Minibinder variants against a Bacillales macro domain-containing protein

The target is a macro domain-containing protein from Bacillales.

Target sequence: MIKTVDGNILEASEDIICHQVNCKGVMGAGLAKQIKSKYPNVHKEYKQLCTEHGDDLLSSVQLITTNDGKTIANLFAQTGYGRTRKQTDYDALRSCFQHLKDTVTQSPEEKNQTSIAIPYGIGCGLAGGDWTIVEDMIEEVLSDCEVTVYRFR

Starting binder: DDANEVETVIINPNSPDFPNNIQFASVLLRLERGDREARRLLRRIRRVVADGRIDERELDRFERGFMRLLGVSRREAQAVVRLIRQEARRLQ

The two are predicted to dock like this:
Amino acid sequence: MIKTVDGNILEASEDIICHQVNCKGVMGAGLAKQIKSKYPNVHKEYKQLCTEHGDDLLSSVQLITTNDGKTIANLFAQTGYGRTRKQTDYDALRSCFQHLKDTVTQSPEEKNQTSIAIPYGIGCGLAGGDWTIVEDMIEEVLSDCEVTVYRFR
Amino acid sequence: DDANEVETVIINPNSPDFPNNIQFASVLLRLERGDREARRLLRRIRRVVADGRIDERELDRFERGFMRLLGVSRREAQAVVRLIRQEARRLQ
């Protein structure tokens, strides 16, 4: 079930908070900067992983469970960053969503399925993706999951 | 700074651990959402990964705990233990 709500994703009640990251280890703007501020150790682990693997991380998901019980999912759907060209790799983003689906659906008999919060406009904005494409992708890949899309304002 | 945070899983489709790392991620997420005993098990796993000290008796307790608390098979529990051991060794 996928629903859209107005709210701050950093206050989400869902188990997993997703965001798209680059492979260069930089959380410099937007939601990524807010995640760095709220969860400095998430940034530390993310930066270390990027140092070790670089662009080989494209299409990967890094799951980091914080001490407040929330899991941050870093979705590697772009290699670089910047405003001179589109950065979002749609095939990589689809793979990231597929990995999340496979992870939370491993036990279909589990009474309480792990829930996922996704920011409205993920992969768009500065990363240059088209929300029409990304929203269709979310519906195609994650329709069987408990997903809430958070629209800030 | 936060000793309780753990790098839990990297799901890279080109990794030799794929798709077993998906099972590993699933187990850790289910423990996080579980009762007090499940969360205690998760804290023990975090400590093993953080300090890198491999105690086979403790890994055996993890295996049995996954089976009892989550209902996974012995084969699945052993696969998760293998990844815990591997992650602990990365810090050595």

Every structure and every effect on binding described here is computed, not measured.

The first variant combines E7L, in the binder's strand, with I22R, in its first helix. Predicted affinity decreases sharply, and the start remains the incumbent. Leucine removes a like charge near target E45, while arginine replaces a hydrophobic side chain resting against target D102, T103 and Q106. The variant cannot be placed reliably, so its contacts are unknown.

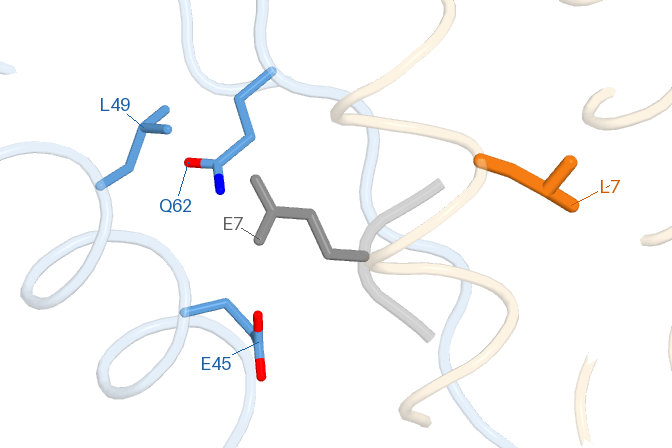
E7L laid onto the earlier design's pose, with the old side chain gray, the new one orange and target E45, L49 and Q62 blue. In every panel, a dashed line is a polar contact in that particular model; the description keeps to bonds found in a majority of the models.

E7A with L91N comes out far ahead in the prediction and becomes the incumbent. Alanine removes the negative charge beside target E45, and its backbone hydrogen-bonds to target T65. Binder N91, in the fourth helix, only grazes target Q48. Relief of repulsion and longer strand pairing are the likely explanation, though neither edit is tested alone.

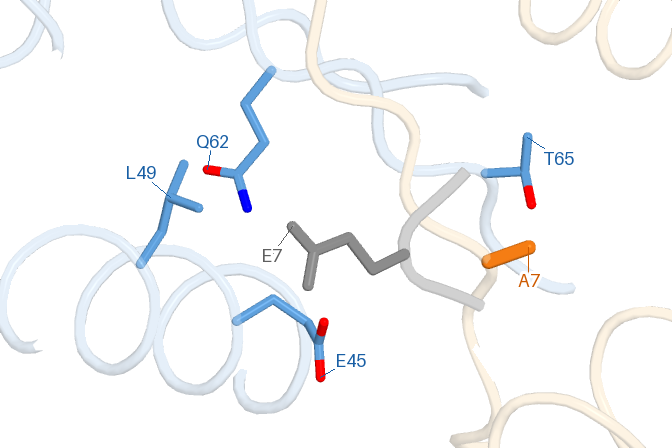
E7A with target E45, L49, Q62 and T65.

N21Q and Q23L, both in the first helix, are favored by the calculation and carried forward. Neither new side chain holds a steady contact, and the faint touch of Q23 on target Q106 disappears. Any benefit may be indirect, since binder V9 and I10 now pack against target L63 and Q62, respectively.

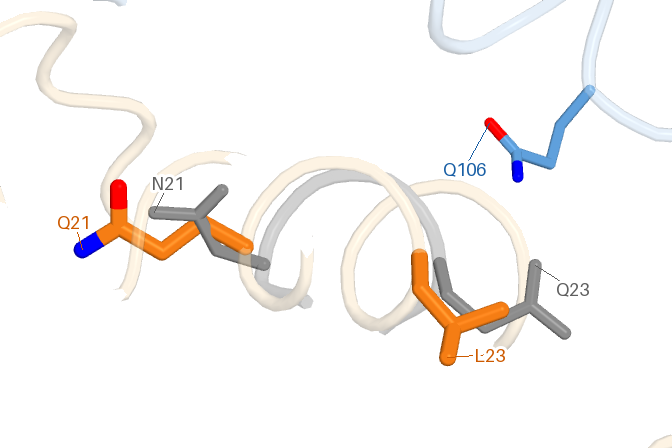
N21Q and Q23L with target Q106.

The variant with I11V and I22V underperforms in silico and is dropped. Each edit removes one carbon. In the strand, V11 keeps its backbone bond to target V61 and its packing against H99. In the helix, V22 retains target D102 but no longer reaches H99, suggesting that the longer isoleucine fills this space better.

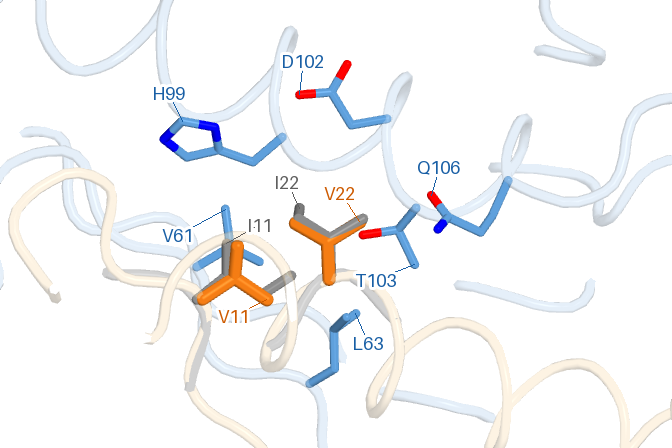
I11V and I22V with target V61, H99 and D102.

S26R with E32F leaves predicted affinity about level, so the incumbent stands. On the first helix, R26 trades packing against target Q106 for packing against T103, hydrogen bonds to the D102 and T105 backbones and a salt bridge to E110. Binder F32 lies against target T65, G69 and K70 but cannot make glutamate's hydrogen bonds to K70 and T71. Gains and losses may cancel.

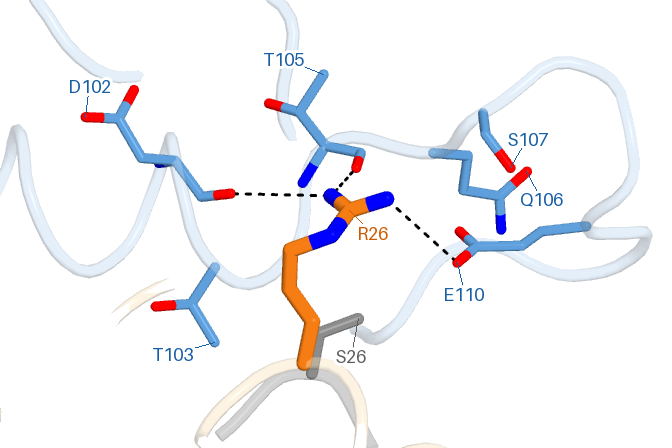
S26R with target D102, T103, T105, Q106 and E110.

P13T and L29T are strongly disfavored by the calculation and discarded. Proline, in the loop after the strand, rests against target S59 and H99, whereas threonine only brushes S60 and H99. On the first helix, T29 loses leucine's packing against target I16, T71 and T114. Both edits make a nonpolar contact residue more polar, and either could account for the drop.

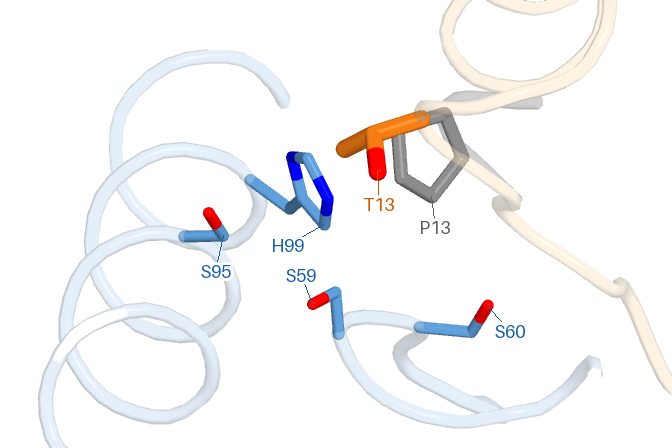
P13T with target S59, S60 and H99.

With V9Y and R30Y, predicted affinity decreases steeply, and neither is kept. Binder Y9 preserves the backbone bond to target L63 but loses valine's packing there, perhaps because the ring fits poorly. On the first helix, Y30 gives up arginine's hydrogen bond to target S107 and its salt bridge to E110, which an uncharged ring cannot replace.

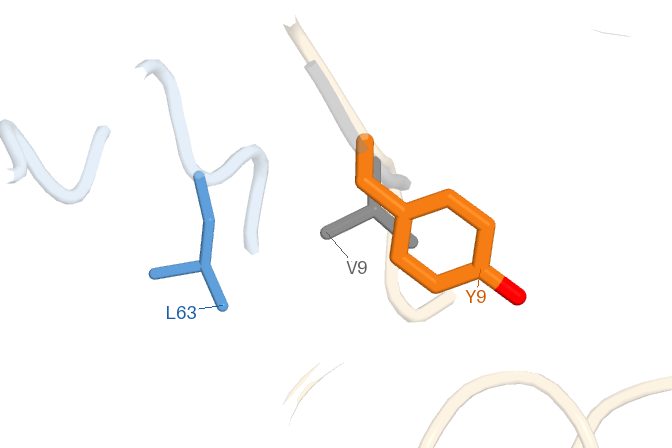
V9Y with target L63.

A7E with A25I falls far behind the incumbent in the prediction. Glutamate returns a negative charge to the position near target E45, while isoleucine adds bulk where the first helix skims target L63 and T103. Repulsion and crowding are both plausible, but no dependable pose is available to distinguish them.

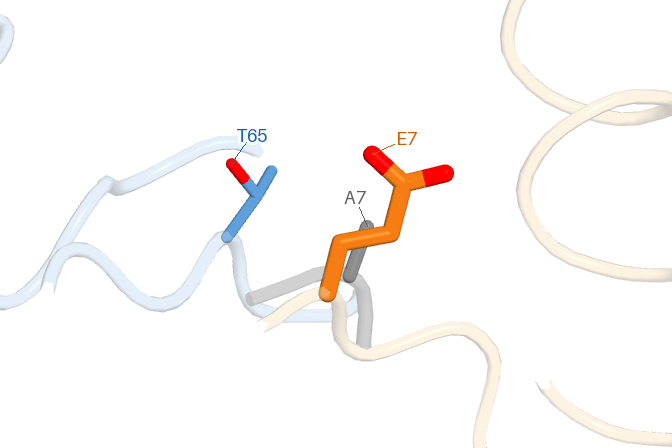
A7E with target T65.

V6I and F18W together underperform in silico and are set aside. In the loop before the strand, I6 meets the same target residues as valine: N41, E45, I64 and T65. In the first helix, W18 loses phenylalanine's contact with target H99. That is the more visible change, but it does not establish which edit is responsible.

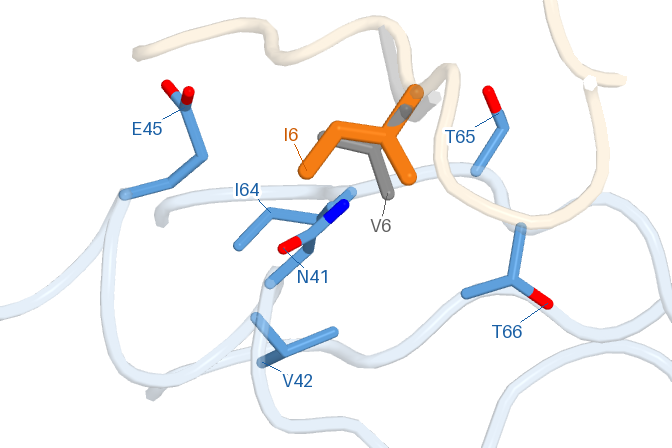
V6I with target N41, E45, I64 and T65.

With A3D and A7L, predicted affinity increases, making this variant the incumbent. Near the binder's N-terminus, D3 loses a backbone hydrogen bond to target N67, while L7 keeps the strand paired with target T65. Elsewhere, binder T8 gains a hydrogen bond to target E45 but loses those to Q62 and L63, and binder I22 reaches target Q106. The edited residues' own contacts do not explain the gain.

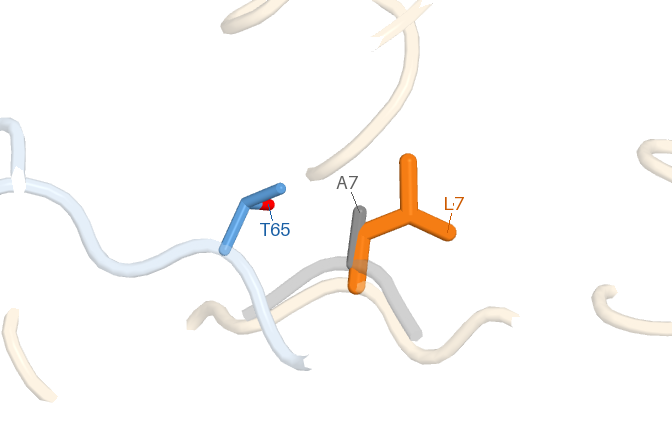
A7L with target T65.

E5Y with E32V makes little difference to the calculation and is not adopted. Loop position 5 stays at the fringe of the interface, near target N67. Position 32 exchanges packing against target G69 for packing against T65, and again appears to tolerate a nonpolar residue.

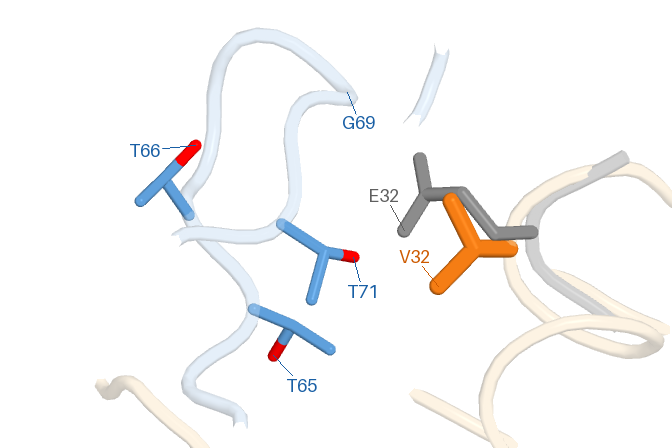
E32V with target T65 and G69.

N4E and V6A roughly tie with the incumbent in the prediction, and it stays. Loop position 4 bonds to target N41 through its backbone, which glutamate can do as well. Binder A6 still touches target N41 but loses E45, I64 and T66, so that packing may contribute little, unless E4 compensates.

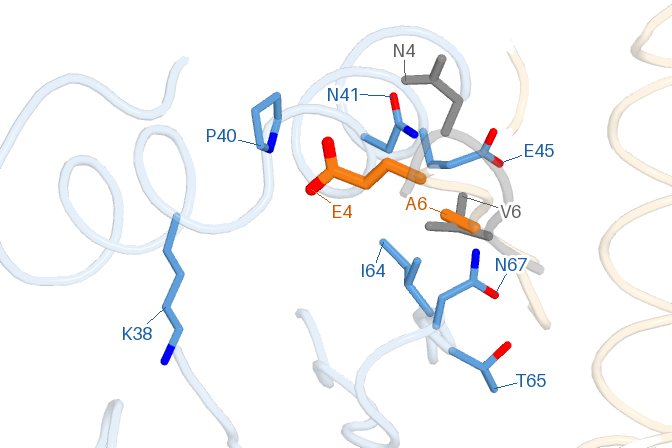
V6A and N4E with target N41, E45 and I64.

The pair E5W and L7A is disfavored by the calculation and dropped. Binder W5 only grazes target E45, and A7 keeps the backbone pairing with target T65. Elsewhere, binder V6 loses target E45 and T66, and binder L28 loses target T65. Leucine at position 7 may help seat these residues, although the bulky tryptophan could equally disturb them.

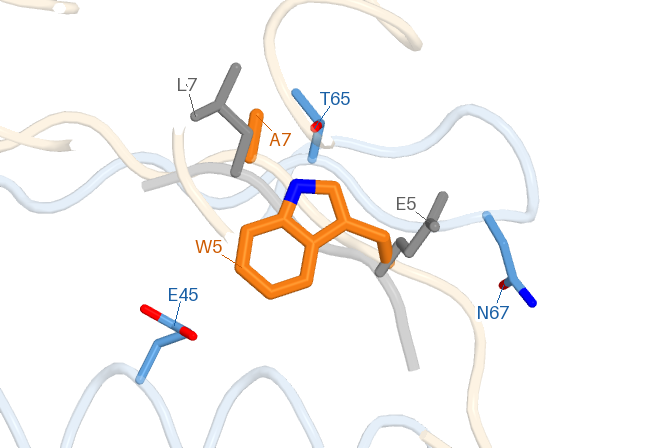
L7A and E5W with target E45, T65 and N67.

L7Y with R43A comes out behind in the prediction, leaving the incumbent in place. Tyrosine maintains the pairing with target T65, while A43, in the second helix, gives up a marginal contact with target N67. Binder L28 and L29 lose target T65 and T114, respectively, hinting at a small shift of the first helix.

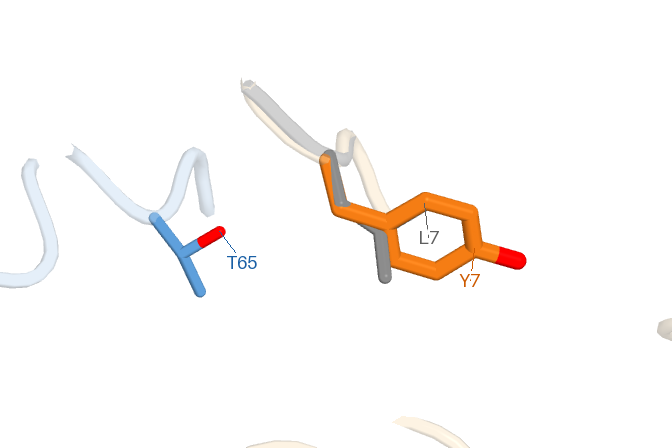
L7Y with target T65.

For D3S and N12H, predicted affinity is essentially unchanged, and neither is retained. Serine, like aspartate, just brushes target N67. In the loop after the strand, histidine extends toward target H53 and L57 as well as D56 and S60, but these touches are probably too light to matter.

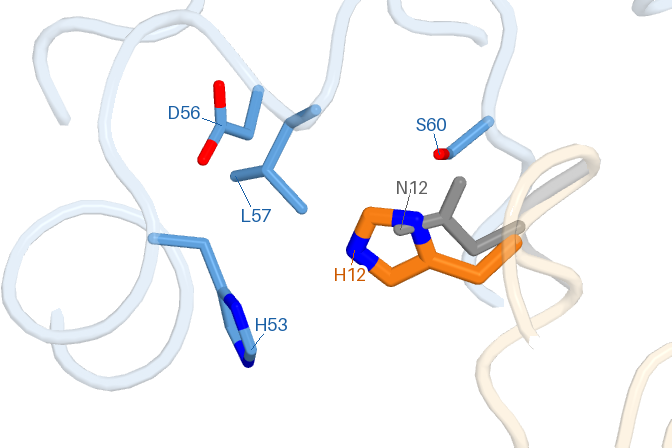
N12H with target H53, D56, L57 and S60.

F18W with R46K performs on a par with the incumbent in silico and does not replace it. Tryptophan again loses target H99, so that loss does not always bring a net penalty. In the second helix, K46 keeps arginine's hydrogen bond to target T65 and swaps N67 for the T66 backbone, suggesting that either long, basic side chain can serve.

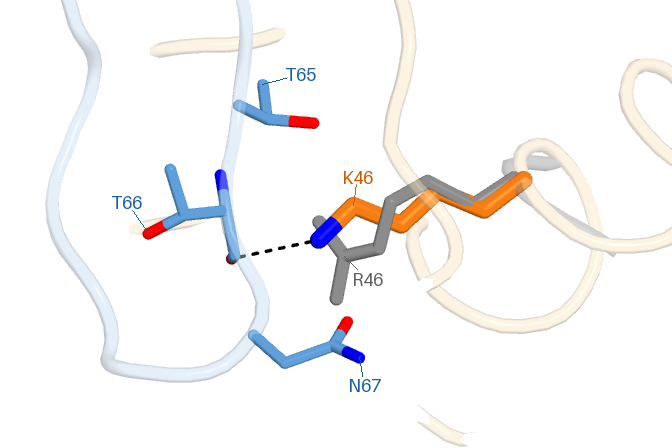
R46K with target T65, T66 and N67.

The best design overall carries A3D, E7L, N21Q, Q23L and L91N, and it far outperforms the start in silico, with a confidently modelled interface.

Final binder: DDDNEVLTVIINPNSPDFPNQILFASVLLRLERGDREARRLLRRIRRVVADGRIDERELDRFERGFMRLLGVSRREAQAVVRLIRQEARRNQ

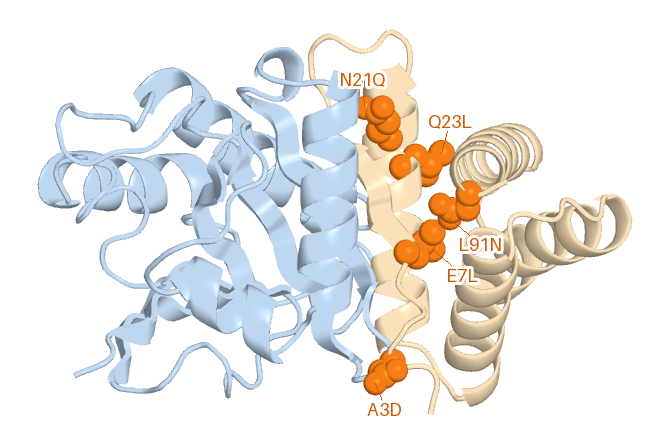
The final complex, with the target pale blue, the binder pale orange and side chains that differ from the start as orange spheres.

The predictions favor a binder strand whose positions 7, 9 and 11 pair through the backbone with target T65, L63 and V61. Because edits come in pairs, side-chain preferences are inferences: leucine at 7, with alanine also workable, compact valine at 9 and isoleucine at 11. Nonpolar binder residues I11, P13 and I22 gather around target H99, while binder L29 covers target I16, T71 and T114. Arginines at binder 30 and 33 complement target E110 and D15, and a basic residue at binder 46 hydrogen-bonds to target T65. Binder positions 4, 12, 26 and 32 appear more permissive.

The calculations argue against an acid at binder 7 near target E45, tyrosine at binder 7, 9 or 30, threonine at 13 or 29, and possibly added bulk at 25. Arginine at binder 22 is also suspect, since the leucine at 7 tested alongside it is accommodated in the best design.